Designing an antibody Fv against the Lj965 prophage protein

The starting design is an antibody Fv that sits across a helix near the N-terminus of the Lj965 prophage protein and reaches over to its C-terminal tail.

Target: MTTIIGFEEYFSKIERKNCMRLIPVKQATTLLKRICNDKSKYREIKLLTAKKGRSITVKNNGIELTLIENGYLHFSKNYSLKEISTCRHAVQAAFRKEFPRSNRAYLMTVLE

Starting design: VH: DVQLQESGPSLVKPSQTLSLTCSVTGDSVSRRVWSWIRKFPGNRLEYMGYVTPLGETGYNPSLKSRISITRDTSKNQYYLDLNSVTTEDTATYYCANKSLRYWGQGTLVTVSA VL: DIVLTQSPATLSVTPGNSVSLSCRASQSIENYLHWYQQKSHESPRLLIKYASVLLSGIPSRFSGSGSGTDFTLSINSVETEDFGMYFCQQGAQLLLTFGGGTKLEIK

Here is the predicted structure of the unmutated complex.
């Protein structure tokens, strides 16, 4: 538990609120693969269905990847970035589950 | 990938306004927080300020009434204006993203009569 | 303002030896301390974020430790490409500040 909200954390919230755009699902799957890497330029990717009823959020802190599902399932789980294949499998499975017939998804990103 | 590049004059006379441009490729100026930093002779780094996706700015208090950071989202550029410069403003100026992970190459601006 | 004090100002080392660089903050910044390398005529290069998280692509001989007010950057077995300036930077406030730097030079 931290009592200081740092510069990066403060402005990442502002970027998330103001960075939403609609993208093709194919582009979404490419971005999800990219964040599952300790070299990723993304700190966070959030995807919402076109009606915004379901979402997945993927956070990357350089050591662990946090996958958050909020739709058919409601959970959060951490994965080690040392095991990239496991991360990608988990994220892709979550995306297929929450976005089974989607052509487009709303995207929010935070860059490192 | 995200790339930033500073441009502008390398020589500015005292009392004039120093004006620099940061051109951004690989991301949208309208969607992120962007920064200006400078490095003085003698290797001292100073954070100058930022502009947000809402166009709101925050400035180093030491520069408060002299600094302006603006954007042109149609050109994917953001700008630094520093008014009423003196020789103390001679520095290498950098644009950078929010986290200071991605920097431009830097541009030396000399303030001299 | 949060003042970051780096020591020593200059550190002379023979390649192959290990070194530690110090950064001290005037007040607690928790883990909001980041380390940069800057070589002549280059832009700063982020090495370590949040005191201890090594950025991808940075050699494993670099490591960081500390929290609160006392922070250390360590380089095991210095290589010739490591010579240059090292800066710490705090991100605990909206006004970001940098340390005065440590020059790492060949002995």
């Amino acid at each position: 538990m931290t009592t200081i909200i740092g510069f990066e954390e403060y402005f990442s919230k502002i970027e998330r609120k103001n960075c939403m755009r609609l993208i093709p699902v194919k582009q979404a799957t490419t971005l999800l693969k990219r964040i599952c890497n300790d070299k990723s330029k993304y700190r966070e990717i959030k995807l919402l269905t076109a009606k915004k009823g379901r979402s997945i959020t993927v956070k990357n802190n350089g050591i662990e990847l946090t996958l958050i599902e909020n739709g058919y399932l409601h959970f959060s789980k951490n994965y080690s970035l040392k095991e990239i294949s496991t991360c990608r499998h988990a994220v892709q499975a979550a995306f297929r589950k929450e976005f089974p017939r989607s052509n487009r998804a709303y995207l929010m990103t935070v860059l490192e | 990938d995200v790339q930033l590049q500073e441009s502008g004059p390398s020589l500015v006379k005292p009392s004039q306004t120093l004006s620099l441009t940061c051109s951004v490729t690989g991301d949208s100026v309208s969607r992120r927080v962007w920064s200006w930093i400078r490095k003085f002779p003698g290797n001292r780094l100073e954070y100058m300020g930022y502009v947000t996706p809402l166009g709101e700015t925050g400035y180093n208090p030491s520069l408060k009434s002299r600094i302006s950071i603006t954007r042109d989202t149609s050109k994917n550029q953001y700008y630094l204006d520093l008014n009423s410069v003196t020789t103390e403003d001679t520095a290498t100026y950098y644009c950078a993203n929010k986290s200071l992970r991605y920097w431009g190459q830097g541009t030396l601006v000399t303030v001299s009569a | 303002d949060i003042v970051l004090t780096q020591s020593p100002a200059t550190l002379s080392v023979t390649p192959g030896n290990s070194v530690s660089l110090s950064c001290r903050a005037s007040q607690s910044i928790e883990n909001y301390l980041h380390w940069y390398q800057q070589k002549s005529h280059e832009s700063p290069r982020l090495l370590i974020k949040y005191a201890s998280v090594l950025l991808s692509g940075i050699p494993s001989r670099f490591s960081g430790s500390g929290s609160g007010t006392d922070f250390t950057l360590s380089i095991n077995s210095v290589e010739t490409e490591d010579f240059g300036m090292y800066f710490c930077q705090q991100g605990a406030q909206l006004l970001l500040t940098f340390g005065g730097g440590t020059k790492l030079e060949i002995k």

All structures and effects described here are computed predictions of the interface, not measurements. Binder residues carry H: or L: for the heavy or light chain and are numbered sequentially along each; residues without a prefix belong to the target.

The helix presents Phe7 and Phe11 to a hydrophobic patch built from both chains, while H:Lys98 pairs with the nearby Glu8 and Glu15. The first and third heavy-chain loops meet the tail at Thr109, Leu111 and Glu112, and the first light-chain loop follows the N-terminal segment. Each variant is made from, and compared with, the best design so far, called the baseline.

1. H:Val33Asn replaces a valine that rests against Phe11 and Glu15 and hydrogen-bonds to Glu15 through its backbone. Predicted binding is sharply reduced. The variant has no reliable pose, but a polar amide is probably a poor neighbour for the Phe11 ring.

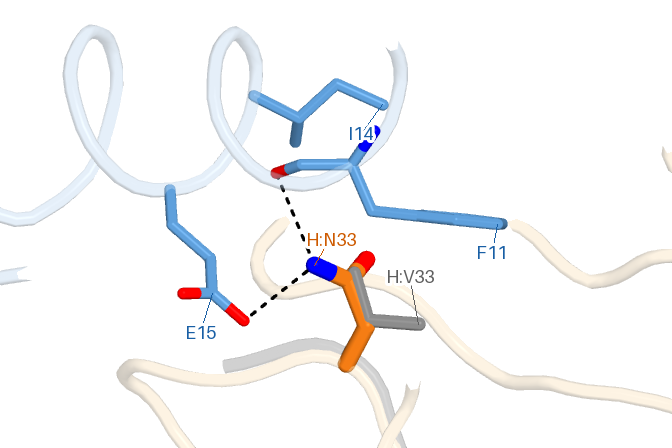
H:Val33Asn beside Phe11, Ile14 and Glu15, with the old side chain gray, the new one orange and target residues blue. The close-ups each come from a single predicted structure, whose polar contacts are dashed; the description keeps to bonds found in a majority of the models.

2. H:Lys98Arg/H:Ser99Tyr changes the lysine that lies on Phe7 and Phe11 and bridges Glu8 and Glu15, plus a serine bonded to the Glu112 backbone. The pair reduces predicted binding and leaves the placement uncertain. Both replacements are larger, so crowding is plausible, though neither can be singled out.

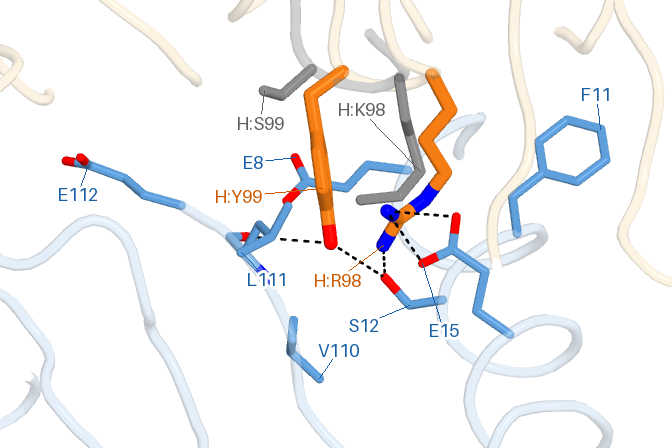
H:Lys98Arg/H:Ser99Tyr with Glu8, Phe11, Glu15 and Glu112.

3. H:Pro53Ile alters a proline that only grazes Ile14, Glu15 and Asn18. Predicted binding is reduced. There are no trustworthy new contacts to read; the proline may matter mainly for holding its loop in shape.

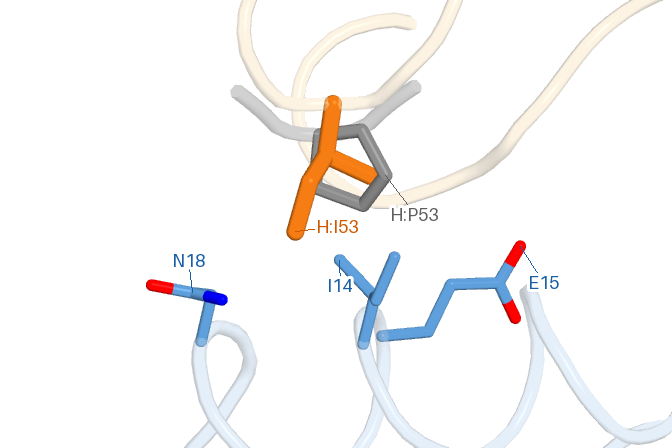
H:Pro53Ile near Ile14, Glu15 and Asn18.

4. H:Val33Tyr puts an aromatic ring in place of the valine against Phe11 and Glu15. The reduction in predicted binding is large, and the complex cannot be placed with confidence. Taken with the asparagine result, this suggests a snug site that suits a small, nonpolar side chain.

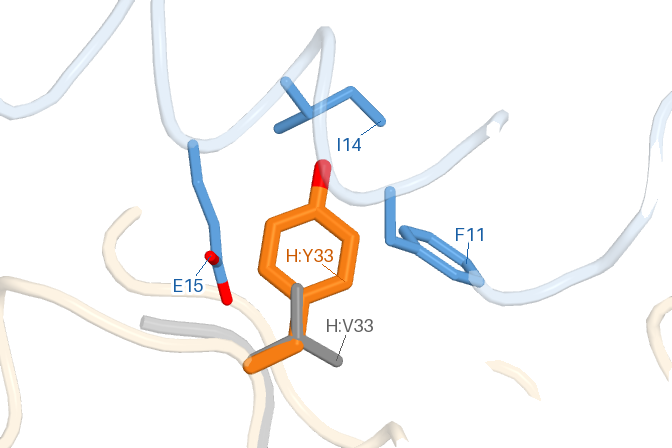
H:Val33Tyr laid onto the baseline pose, beside Phe11, Ile14 and Glu15.

5. H:Asp27Phe exchanges an aspartate that touches Leu111. Predicted binding is reduced, with no dependable pose to explain why. Phenylalanine beside leucine looks reasonable chemically, but the ring may be too bulky for this loop.

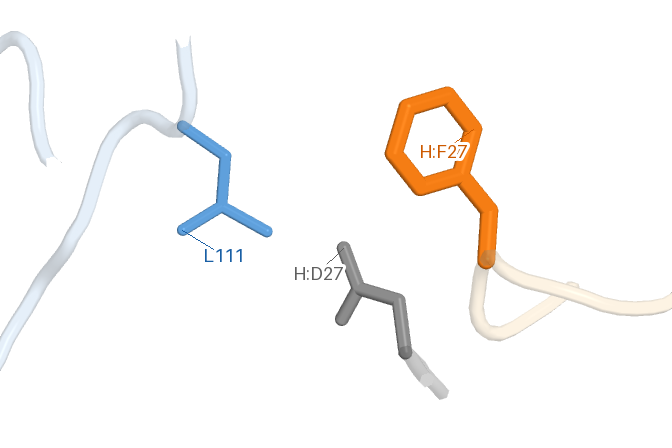
H:Asp27Phe next to Leu111.

6. H:Arg31Tyr removes an arginine that contacts Cys19 and sits near the like-charged Arg21. Predicted binding is essentially unchanged, so the baseline stays. The tyrosine lies against both residues, but distant contacts disappear, including the salt bridge from L:Lys49 to Glu112. Those losses may cancel any relief of repulsion.

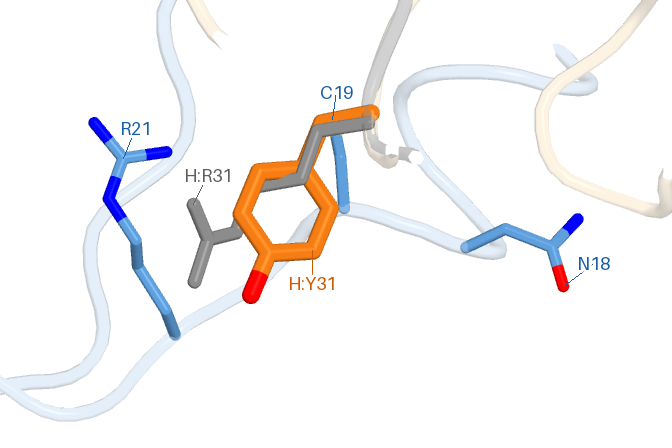
H:Arg31Tyr with Asn18, Cys19 and Arg21.

7. H:Arg101Tyr/L:Leu96Tyr changes an arginine against Glu112 and a leucine against Phe7. Predicted binding is improved, and this becomes the baseline. H:Tyr101 still meets Glu112, while L:Tyr96 reaches Phe11 as well as Phe7. Nearby, H:Thr52 gains Ile14, and H:Tyr47 and H:Tyr50 release Phe7. Broader aromatic packing by L:Tyr96 may help, but the swaps are not separated here.

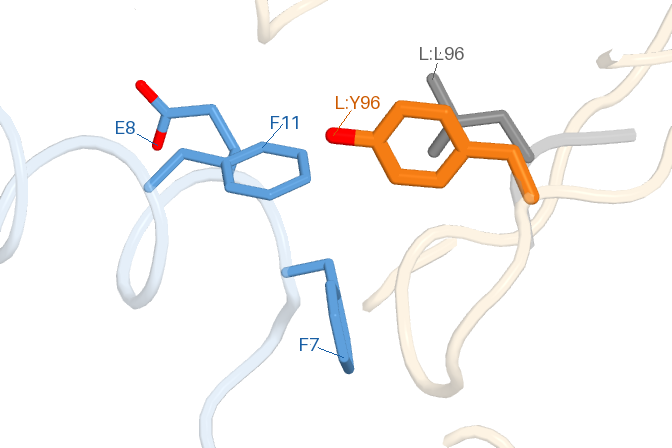
L:Leu96Tyr with Phe7, Glu8 and Phe11.

8. L:Glu30His/L:Leu55Glu replaces residues touching Ile4 and Glu112, respectively. Together they greatly reduce predicted binding, and no convincing pose emerges. A new carboxylate beside Glu112 could be repelled, although the histidine may also contribute.

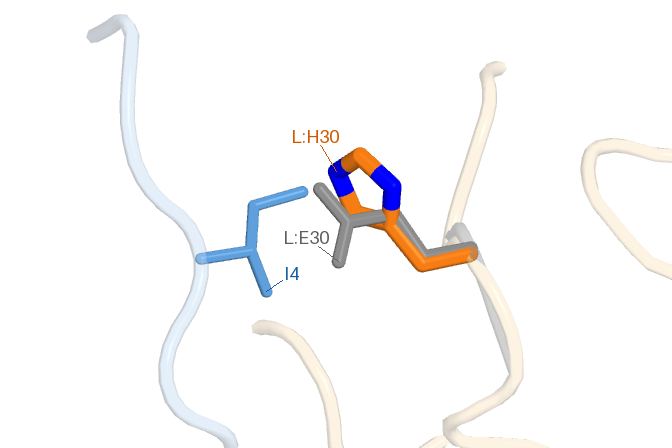
L:Glu30His laid onto the baseline pose, beside Ile4.

9. H:Arg32Tyr replaces an arginine that lies on Leu111, forms a salt bridge with Glu15 and hydrogen-bonds to Thr109. The swap improves predicted binding and is carried forward. Tyrosine keeps the packing against Glu15 and Leu111 and a hydrogen bond to Thr109, while H:Asp27 gains a salt bridge to Lys41 and a hydrogen bond to Tyr42. The stiffer ring may settle the loop well enough to outweigh the lost charge pair.

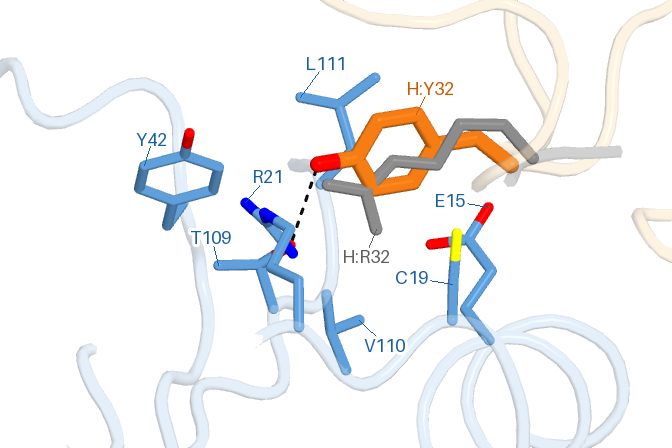
H:Arg32Tyr among Glu15, Tyr42, Thr109 and Leu111.

10. H:Leu54Thr/H:Lys98Ala/H:Tyr101Arg shortens a leucine touching Asn18, trims the lysine now engaging Phe11, Ser12, Glu15 and the Leu111 backbone, and restores the original arginine beside Glu112. Predicted binding is improved, and all three enter the baseline. H:Thr54 makes no steady contact, H:Ala98 keeps only Phe11, and H:Arg101 stays against Glu112. New hydrogen bonds join the H:Arg31 backbone to Asn18 and H:Tyr102 to the Lys41 backbone. Less bulk may let the loops seat better, though no single swap can take the credit.

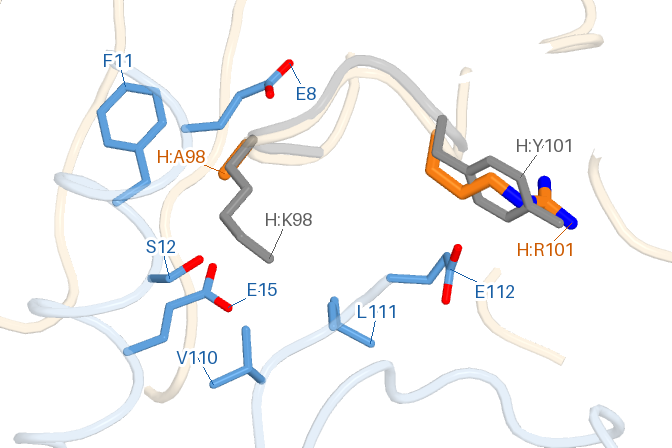
H:Lys98Ala/H:Tyr101Arg with Phe11, Glu15, Leu111 and Glu112.

11. H:Ser99Leu exchanges the serine that hydrogen-bonds to the Glu112 backbone. The result is improved predicted binding and a new baseline. Leucine nestles against Glu8, Arg43 and Glu112, and L:Ala92 gains a backbone hydrogen bond with Phe7. Charged side chains have nonpolar stems, and the leucine probably fills the space between them.

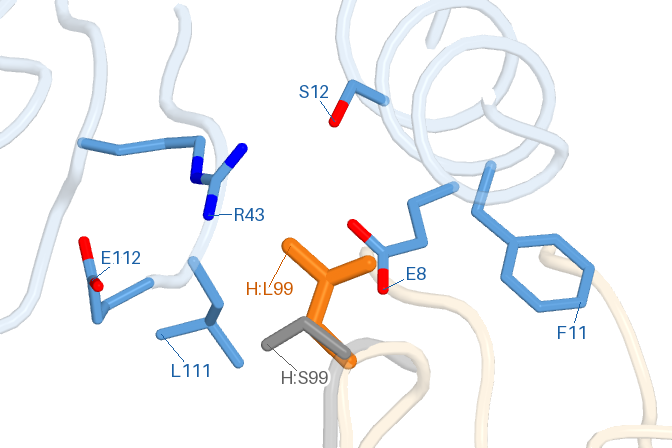
H:Ser99Leu among Glu8, Arg43 and Glu112.

12. L:Tyr32Asn/L:Val53Tyr/L:Tyr96Asn changes a tyrosine on Ile5 and Gly6, a valine on Gly62 and Ile63, and a tyrosine now on Glu8 and Phe11. Predicted binding is about unchanged, and the swaps are not kept. L:Asn32 only brushes Gly6, L:Tyr53 retains Ile63, and L:Asn96 has no lasting contact. Gains elsewhere, such as H:Tyr50 bonding to Tyr10 and H:Leu99 reaching Phe7, may compensate.

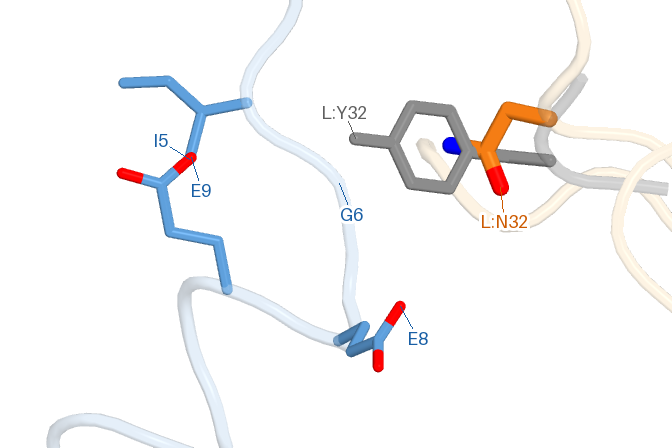
L:Tyr32Asn near Ile5, Gly6, Glu8 and Glu9.

13. H:Tyr102Lys replaces the tyrosine that leans on Lys41 and hydrogen-bonds to its backbone. Predicted binding is strongly reduced. The new lysine finds no stable partner, and the bond between L:Ala92 and Phe7 also goes. Losing the hold on Lys41 is the likely cost, perhaps compounded by like charges.

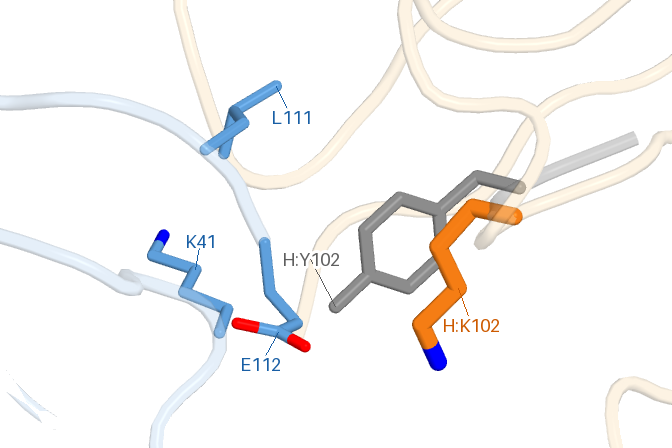
H:Tyr102Lys with Lys41, Leu111 and Glu112.

14. L:Gly91Lys adds a long side chain to a residue that bonds backbone to backbone with Phe7. This reduces predicted binding. That bond survives, but L:Tyr32 loses its packing with Ile5 and L:His34 with Glu8, while other contacts form. Making room for lysine may disturb the fit around the start of the helix.

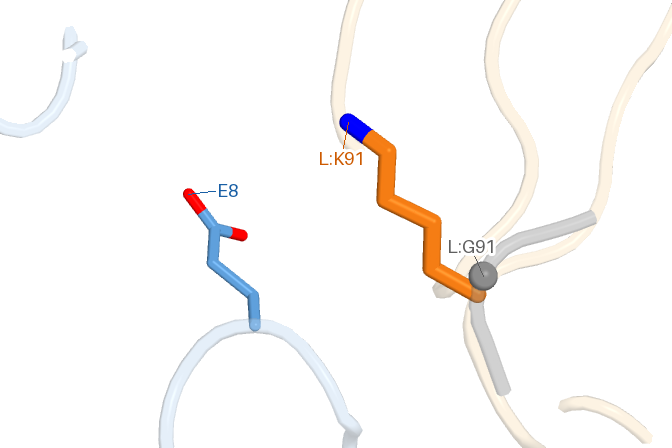
L:Gly91Lys beside Glu8.

15. H:Ala98Leu/L:Leu55Asn enlarges the alanine on Phe11 and replaces a leucine at the edge of Glu112. A large reduction in predicted binding follows. H:Leu98 still touches only Phe11, and L:Asn55 has no consistent contact. H:Arg101 gains a salt bridge to Glu112, but H:Val33 and H:Thr52 lose Ile14. The larger residue may push the helix away, though either swap could be responsible.

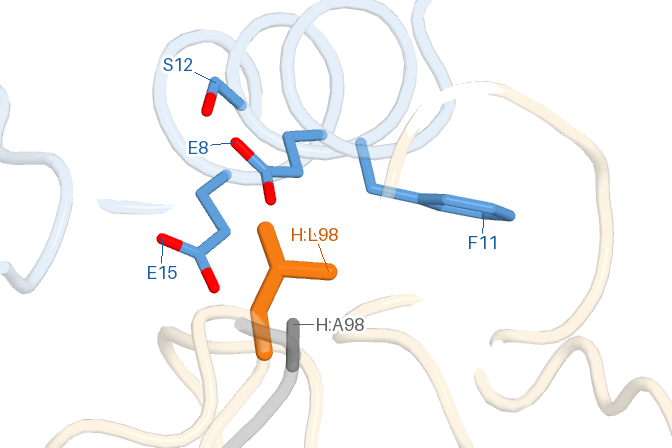
H:Ala98Leu with Glu8, Phe11, Ser12 and Glu15.

16. H:Tyr102Leu puts an aliphatic side chain in place of the tyrosine holding Lys41. Predicted binding is greatly reduced. Leucine contacts Leu111 instead, and H:Gly26 and H:Asp27 also release Lys41, the aspartate pairing with Arg21. Since a neutral replacement fares as poorly as lysine, the missing ring and hydroxyl probably explain more than charge does.

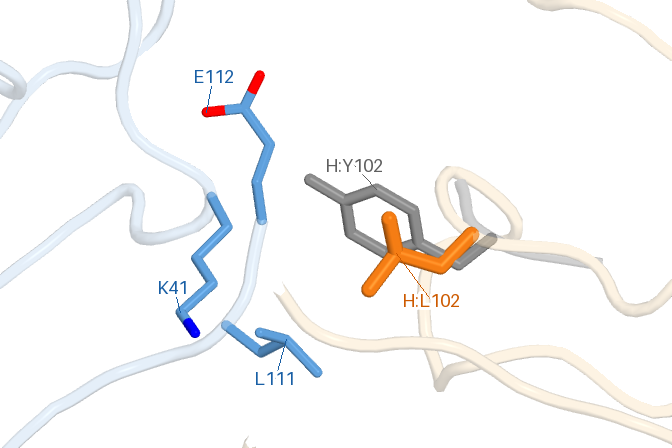
H:Tyr102Leu with Lys41, Leu111 and Glu112.

The best design is variant 11, with a confidently modelled interface and predicted binding greatly improved over the start. It carries H:Arg32Tyr/H:Leu54Thr/H:Lys98Ala/H:Ser99Leu/L:Leu96Tyr.

Final design: VH: DVQLQESGPSLVKPSQTLSLTCSVTGDSVSRYVWSWIRKFPGNRLEYMGYVTPTGETGYNPSLKSRISITRDTSKNQYYLDLNSVTTEDTATYYCANALLRYWGQGTLVTVSA VL: DIVLTQSPATLSVTPGNSVSLSCRASQSIENYLHWYQQKSHESPRLLIKYASVLLSGIPSRFSGSGSGTDFTLSINSVETEDFGMYFCQQGAQLLYTFGGGTKLEIK

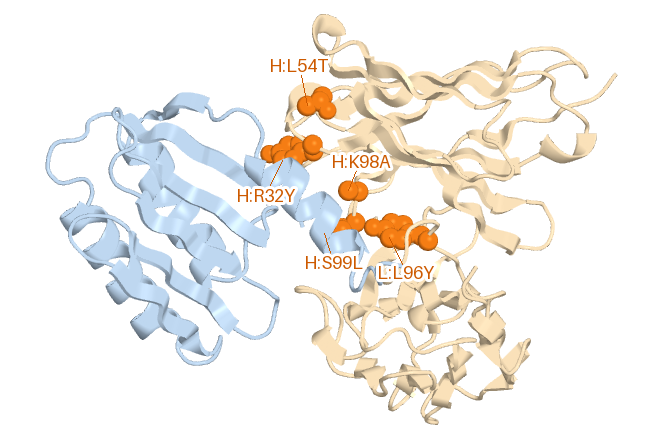
The final complex, with the target pale blue, the binder pale orange and side chains that differ from the start as orange spheres.

The predictions favor a binder that covers Phe7, Phe11 and Ile14 closely while holding the tail and Lys41. Against the helix they favor compact residues: H:Val33, H:Pro53, L:Gly91 and, on evidence from combined swaps only, H:Ala98. The clearest preferences around that core are tyrosine at H:32 between Glu15 and Leu111, leucine at H:99 among Glu8, Arg43 and Glu112, and tyrosine at H:102 against Lys41, supported by H:Asp27. L:Tyr96 also covers Phe11 but appears replaceable alongside other swaps.

They disfavor polarity or bulk at H:33, a long side chain at L:91, phenylalanine at H:27 and loss of the H:102 tyrosine. Arginine or leucine at H:98 and polar residues at L:55 are suspect too, though never tested alone. Despite the many charges on this surface, a close fit seems to matter more to predicted binding than keeping every salt bridge.